Interviewer: The target is ribonuclease VapC from Planctomycetota: MTRRYLLDSGPASDFLFKRKGVDQRVERIKRAGAKIGICIPVLGEILGGLEASASRVASLALARRYLGKLVCWPYDRAAAQEYGRIFAELKKRGRIIQQIDTQIAAIALTLGDCTVVSYDGGLAGVPGLTVENWS

The starting nanobody is: QVQLVESGGGLVQPGGSLRLSCAASGSLSSFEFFGWYRQAPGEQRESVASMDFEGAAYYADSVKGRFTISRDNAKNTVALQMNSLKPEDTAVYYCHAGRMRGFPETNYWGQGTQVTVSS

Computed backbone of the complex, before any changes:
Amino acid sequence: MTRRYLLDSGPASDFLFKRKGVDQRVERIKRAGAKIGICIPVLGEILGGLEASASRVASLALARRYLGKLVCWPYDRAAAQEYGRIFAELKKRGRIIQQIDTQIAAIALTLGDCTVVSYDGGLAGVPGLTVENWS
Amino acid sequence: QVQLVESGGGLVQPGGSLRLSCAASGSLSSFEFFGWYRQAPGEQRESVASMDFEGAAYYADSVKGRFTISRDNAKNTVALQMNSLKPEDTAVYYCHAGRMRGFPETNYWGQGTQVTVSS
């Protein structure tokens, strides 16, 4: 069975900058036959942060060097439909989470057999979502 | 809170050399990026040299081949060796350190040190 790990921006940052052993864990997961990566909404957040940084030249060069080691999952029509279901359910429960977090959850649920890796608990209340904290 | 302190600026004749140093109050290992920036009167601050946590260095075209950025983890310092100095290099030079905890970057700046290249 193929397992999938979807990194939120915090763990993706730790991957790029070799913090908290995330780079080593990515290699172990890939050796075990699972897929690991980011998604297009997270990539947009990463690139926006790098383009806006004082260290723009160095940071973009570093991203070009290492981001290719990760899968990058799309935000497609199926994910958008799942987004709508998640948004409505959370609204009924009086829960507000950031749009990007809802998109991450939608992609993970659309893919199936997918664990989201995140440090901050905005995602923990999404029904059916498996979340791990690697900090 | 991180403090960055530059030293090594001064007056030098064209063709001369200076070495700038930047001492950090916290460990340099907590930063992902290091750099030197400069600002001449009436101009925008511009990047001169930068380095990532793995030691890859990048330079503005105007200083390439003349300036070298380096890091000494034992001394907890970042340096800029400036050779073949020109009047156009006259500016206040600022040390920069960048921290990436998620995105975007958090920037730390020194107070600056004056470099004057005068014939």

All structures and binding outcomes here are computed, and none has been measured.

How does the binder with F53Y compare with the starting design, our reference?

Designer: It is predicted to bind worse. Either ring rests against target F17, K18 and L62, and tyrosine adds a hydrogen bond to the target's L16 backbone, while binder F103 loses contact with L16. The new bond may not repay the cost of burying a hydroxyl.

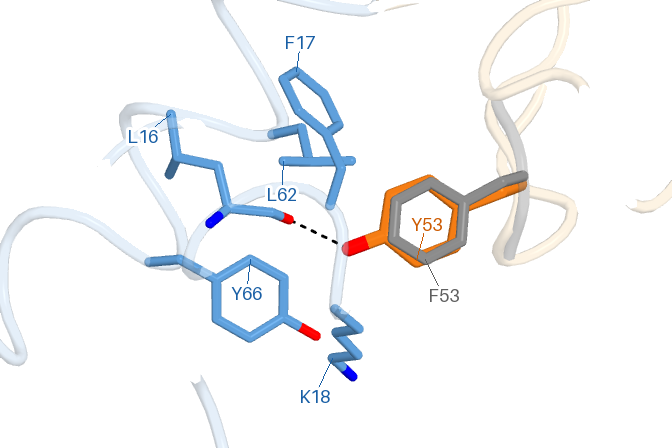
F53Y near target L16, F17, K18 and L62, with the old side chain gray, the new one orange and target residues blue. These views use one predicted model apiece and draw its polar contacts as dashes; the description keeps to bonds found in a majority of the models.

Interviewer: Is binding lost with F31N?

Designer: Yes, predicted binding declines sharply, with no reliable placement of the binder. Its F31, in CDR1, only grazes target R19, so direct contacts don't explain this. The ring may support the loop's shape.

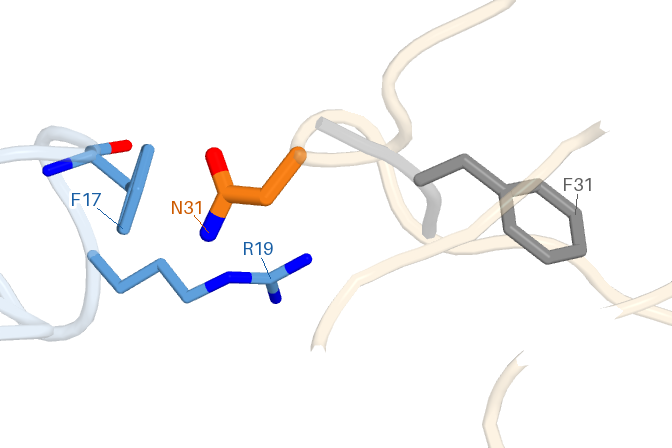
F31N near target F17 and R19.

Interviewer: Does S30K/G102L make the binder stick better?

Designer: No, modelled binding is worse. Binder position 30 loses a faint contact with target R19. In CDR3, leucine meets target S13 and I46, but glycine's backbone hydrogen bond to S13 disappears, and binder E105 rearranges its hydrogen bonds. Either change could be responsible.

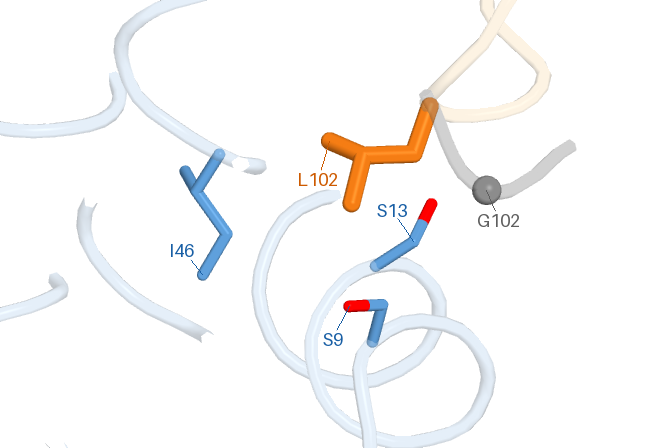
G102L near target S9, S13 and I46.

Interviewer: How does E32Y/F103I compare with the reference?

Designer: It is predicted to bind far worse, without a dependable pose. In the reference, binder E32 forms a salt bridge with target R19, and binder F103 nestles among target S9, S13, L16, I46 and L50. Losing either the charge or the large ring could matter.

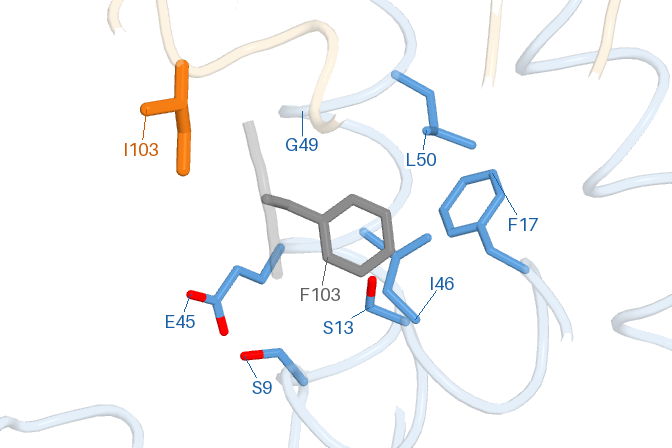
F103I near target S9, S13, I46 and L50.

Interviewer: Does F53L cost any binding?

Designer: Yes, a great deal in the prediction, and the pose becomes uncertain. Leucine is still hydrophobic, but tyrosine does less harm at this CDR2 position. That suggests target F17, K18 and L62 prefer an aromatic ring, ideally without a hydroxyl.

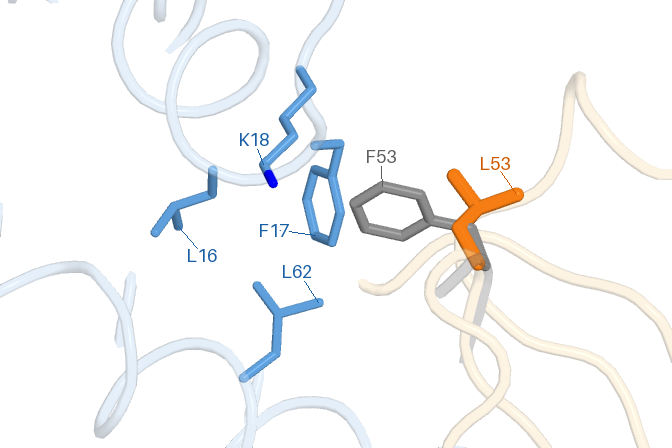
F53L near target F17, K18 and L62.

Interviewer: Does F33M improve binding?

Designer: No, predicted binding is far worse, with no trustworthy pose. Binder F33 sits against target F17, S55, A58 and S59. A flexible methionine probably fills that space less well than a rigid ring.

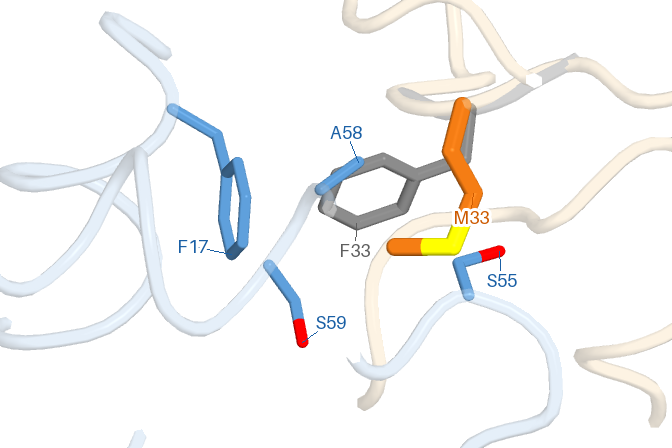
F33M near target F17, S55, A58 and S59.

Interviewer: Where does N107Q leave the binder?

Designer: Far below the reference in modelled binding. This CDR3 residue only brushes the target, at A54 before and A52 after. Yet the binder shifts: its E105 loses both hydrogen bonds to target S55, and its F103 leaves target L16. The longer side chain may disturb how the loop sits.

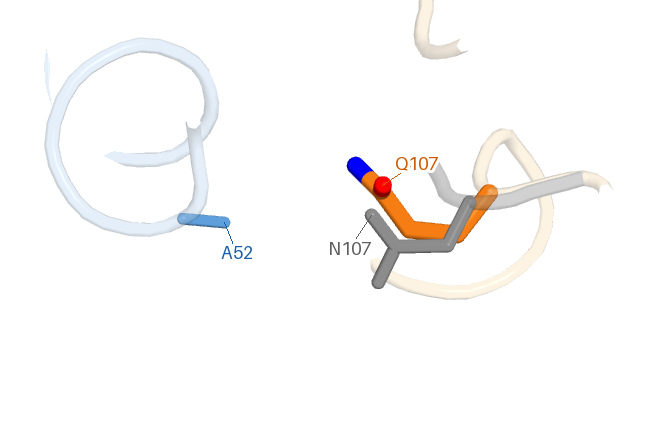
N107Q near target A52.

Interviewer: Is binding lost with F33G/Y58V?

Designer: Yes, predicted binding falls steeply, and no pose is convincing. Both binder rings go, including Y58, which lies along target V57, A58 and A61 and hydrogen-bonds to R65. The smaller replacements probably leave that helix poorly covered, though their effects can't be separated.

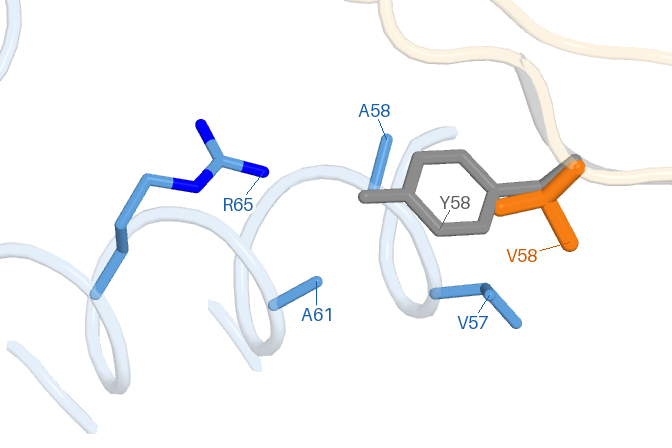
Y58V near target V57, A58, A61 and R65.

Interviewer: Does F53Y/Y58R make it stick better?

Designer: No, it is expected to bind far worse, and its placement is unclear. F53Y alone is less damaging, which suggests Y58R adds harm, perhaps by bringing positive charge near target R65.

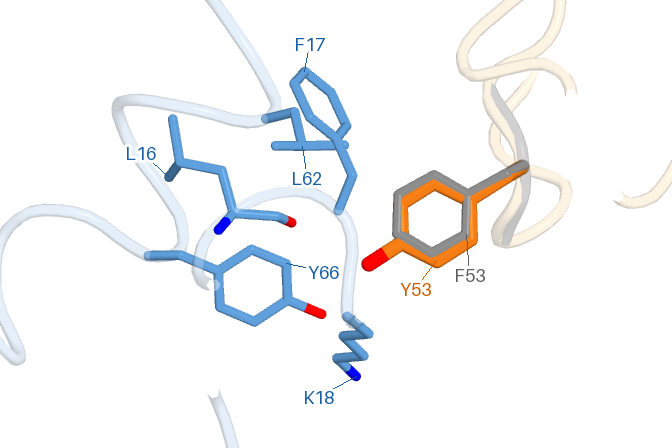
F53Y near target F17, K18 and L62.

Interviewer: How does A57T/Y58F compare?

Designer: It is predicted to bind better and becomes the reference. Binder position 57 has no lasting target contact before or after. Binder F58 keeps the packing against target V57, A58 and A61 without the hydrogen bond to R65, so the hydroxyl seems dispensable. Binder F103 also loses target L16. These contacts don't explain the gain, and neither change can take sole credit.

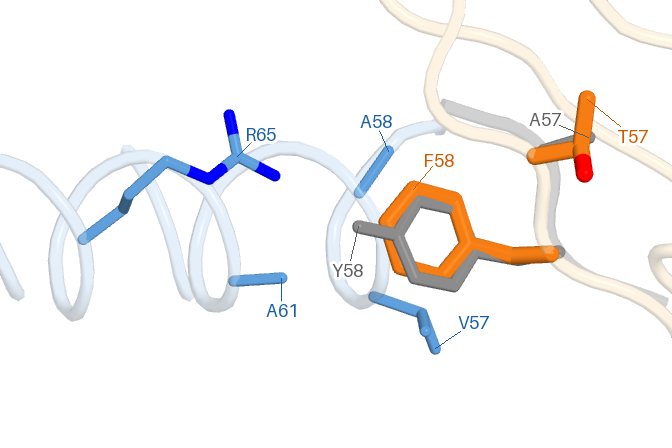
A57T/Y58F with target V57, A58, A61 and R65.

Interviewer: Is binding lost on adding E32N?

Designer: Yes, computed binding drops heavily, leaving no reliable pose. Binder E32 touches target F17 and pairs with R19. Shorter, neutral asparagine cannot form that salt bridge, which may be the weakness it shares with tyrosine here.

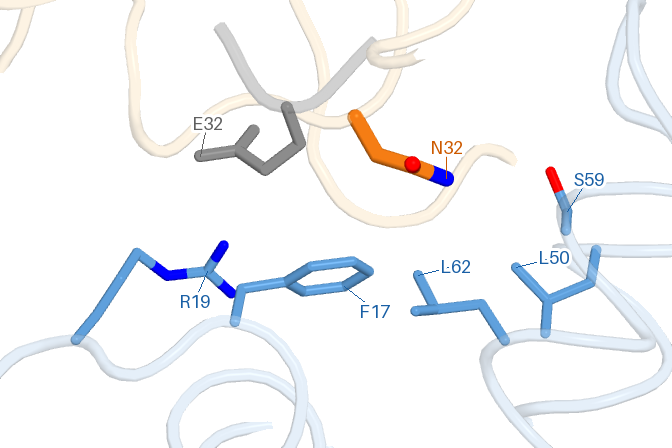
E32N with target F17 and R19.

Interviewer: Does M100I help?

Designer: No, predicted binding is far worse. Both residues contact target F17 and make a backbone hydrogen bond to target R19, so the contacts offer no explanation. Isoleucine branches next to the backbone and might strain CDR3.

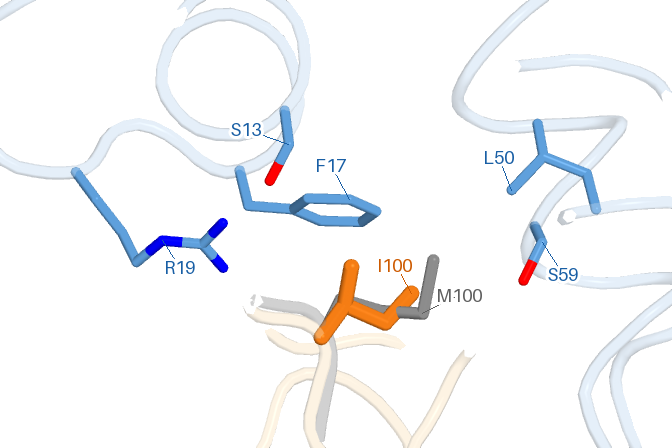
M100I near target S13, F17 and R19.

Interviewer: How does R101K/N107D fare against the reference?

Designer: Its modelled binding is worse. Binder R101 lies against target R19 despite their like charges, whereas lysine only skims target S13 and R19. Binder position 107 still grazes target A54. Binder M100 gains a backbone hydrogen bond to target S13, and binder W109 reaches target A54, so the cause of the decline is unclear.

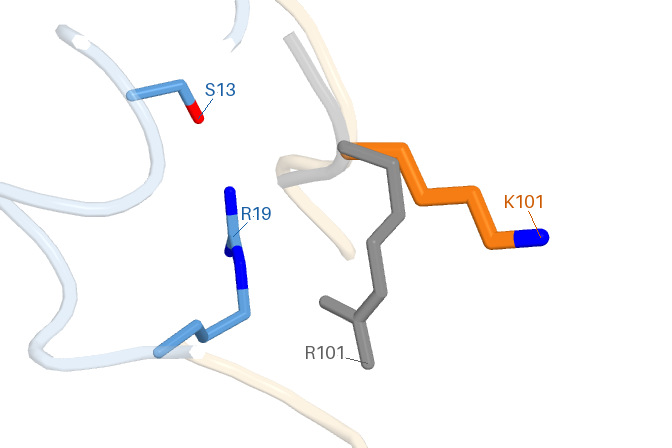
R101K near target S13 and R19.

Interviewer: Does E32N/G102K weaken binding?

Designer: Yes, greatly in the prediction, with no credible pose. E32N alone already does severe damage, so this variant says little about lysine at binder position 102.

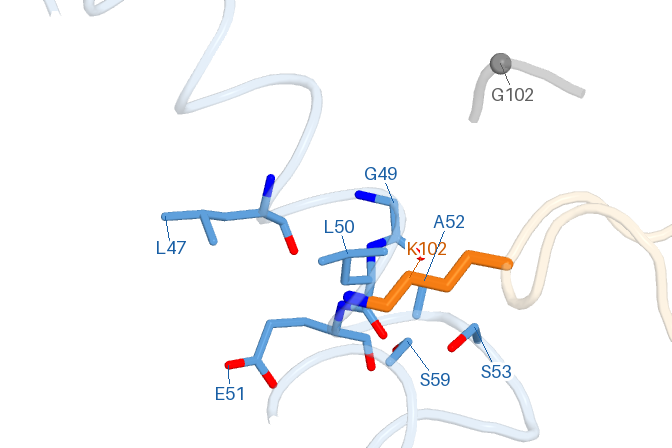
G102K with target G49, L50 and S53.

Interviewer: Does P104T make the binder stick better?

Designer: Yes, predicted binding improves, and it joins A57T/Y58F in the reference. Proline only brushes target G49, and threonine makes no consistent contact. However, binder F103 gains packing with target A12, and binder E105 with target S55. Binder R101 leaves the like-charged target R19, while binder D52 loses contact with target L62. Removing proline's constraint may let CDR3 settle better.

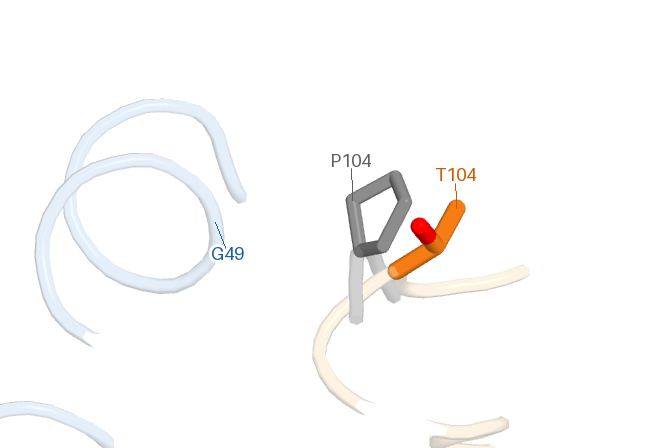
P104T near target G49.

Interviewer: How does D52W/N107I compare?

Designer: It is predicted to bind far worse. Tryptophan adds packing against target F17 and L62, but target R65 loses its salt bridges to both binder D52 and E54. Binder position 107 stays in marginal contact with target A54. Extra hydrophobic contact seems a poor trade for those charge pairs, though N107I may contribute.

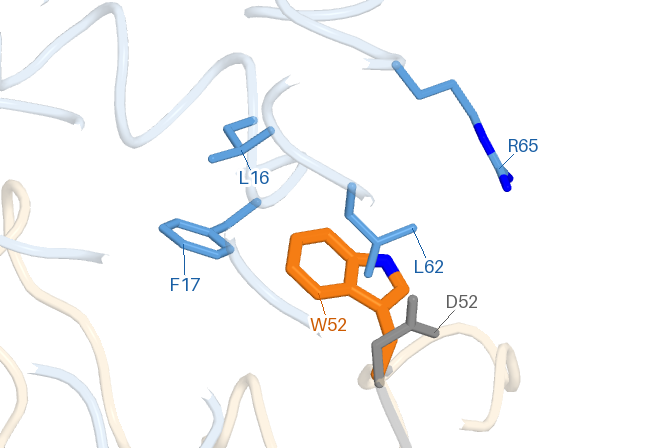
D52W near target F17, L62 and R65.

Interviewer: Is binding lost with G102Y/F103I?

Designer: Yes, modelled binding declines. Tyrosine contacts target S9 and G10 and hydrogen-bonds to E45, but glycine's backbone bond to target S13 is gone. Isoleucine meets target E45, I46 and G49, whereas phenylalanine reaches S9, A12, S13, F17 and I46. Either loss could outweigh the new contacts.

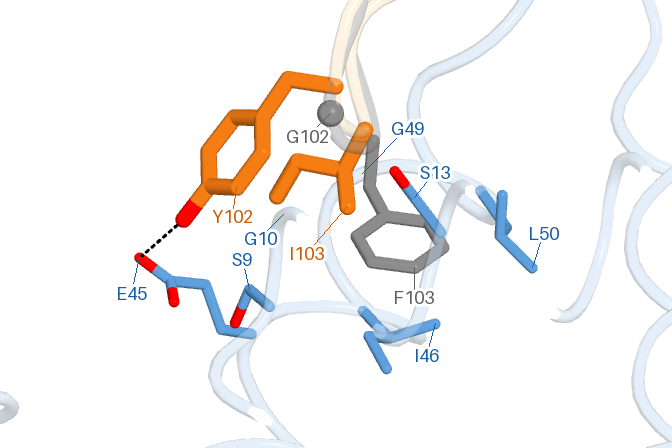
G102Y/F103I near target S9, G10, S13, E45, I46 and G49.

Interviewer: Which design is best overall?

Designer: The variant carrying A57T/Y58F/P104T, which has a confidently modelled interface and is predicted to bind far better than the start: QVQLVESGGGLVQPGGSLRLSCAASGSLSSFEFFGWYRQAPGEQRESVASMDFEGATFYADSVKGRFTISRDNAKNTVALQMNSLKPEDTAVYYCHAGRMRGFTETNYWGQGTQVTVSS

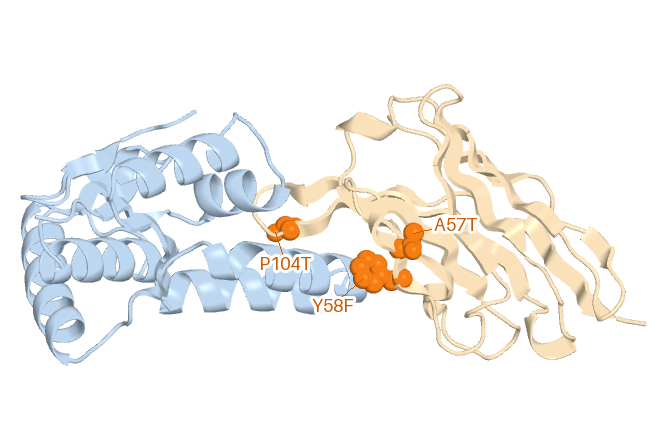
The final complex, with the target pale blue, the binder pale orange and the A57T/Y58F/P104T side chains as orange spheres.

Interviewer: What does this target want from a binder?

Designer: The predictions favor phenylalanines at binder positions 33, 53 and 103 around target F17, and another at 58 against the helix bearing target V57, A58 and A61. They favor acids facing the target's positive charges: binder E32 for R19, D52 for R65, and E54 for K18 and R65.

In the binder's CDR3, they favor keeping M100, G102 with its backbone bond to target S13, and E105 with its hydrogen bonds to target A54 and S55. Threonine is preferred to proline at binder position 104.

They argue against shrinking the interface rings, neutralizing the acids or trading polar contacts for bulk. Even lightly touching residues deserve care, since single changes at binder F31 and N107 sharply reduce predicted binding.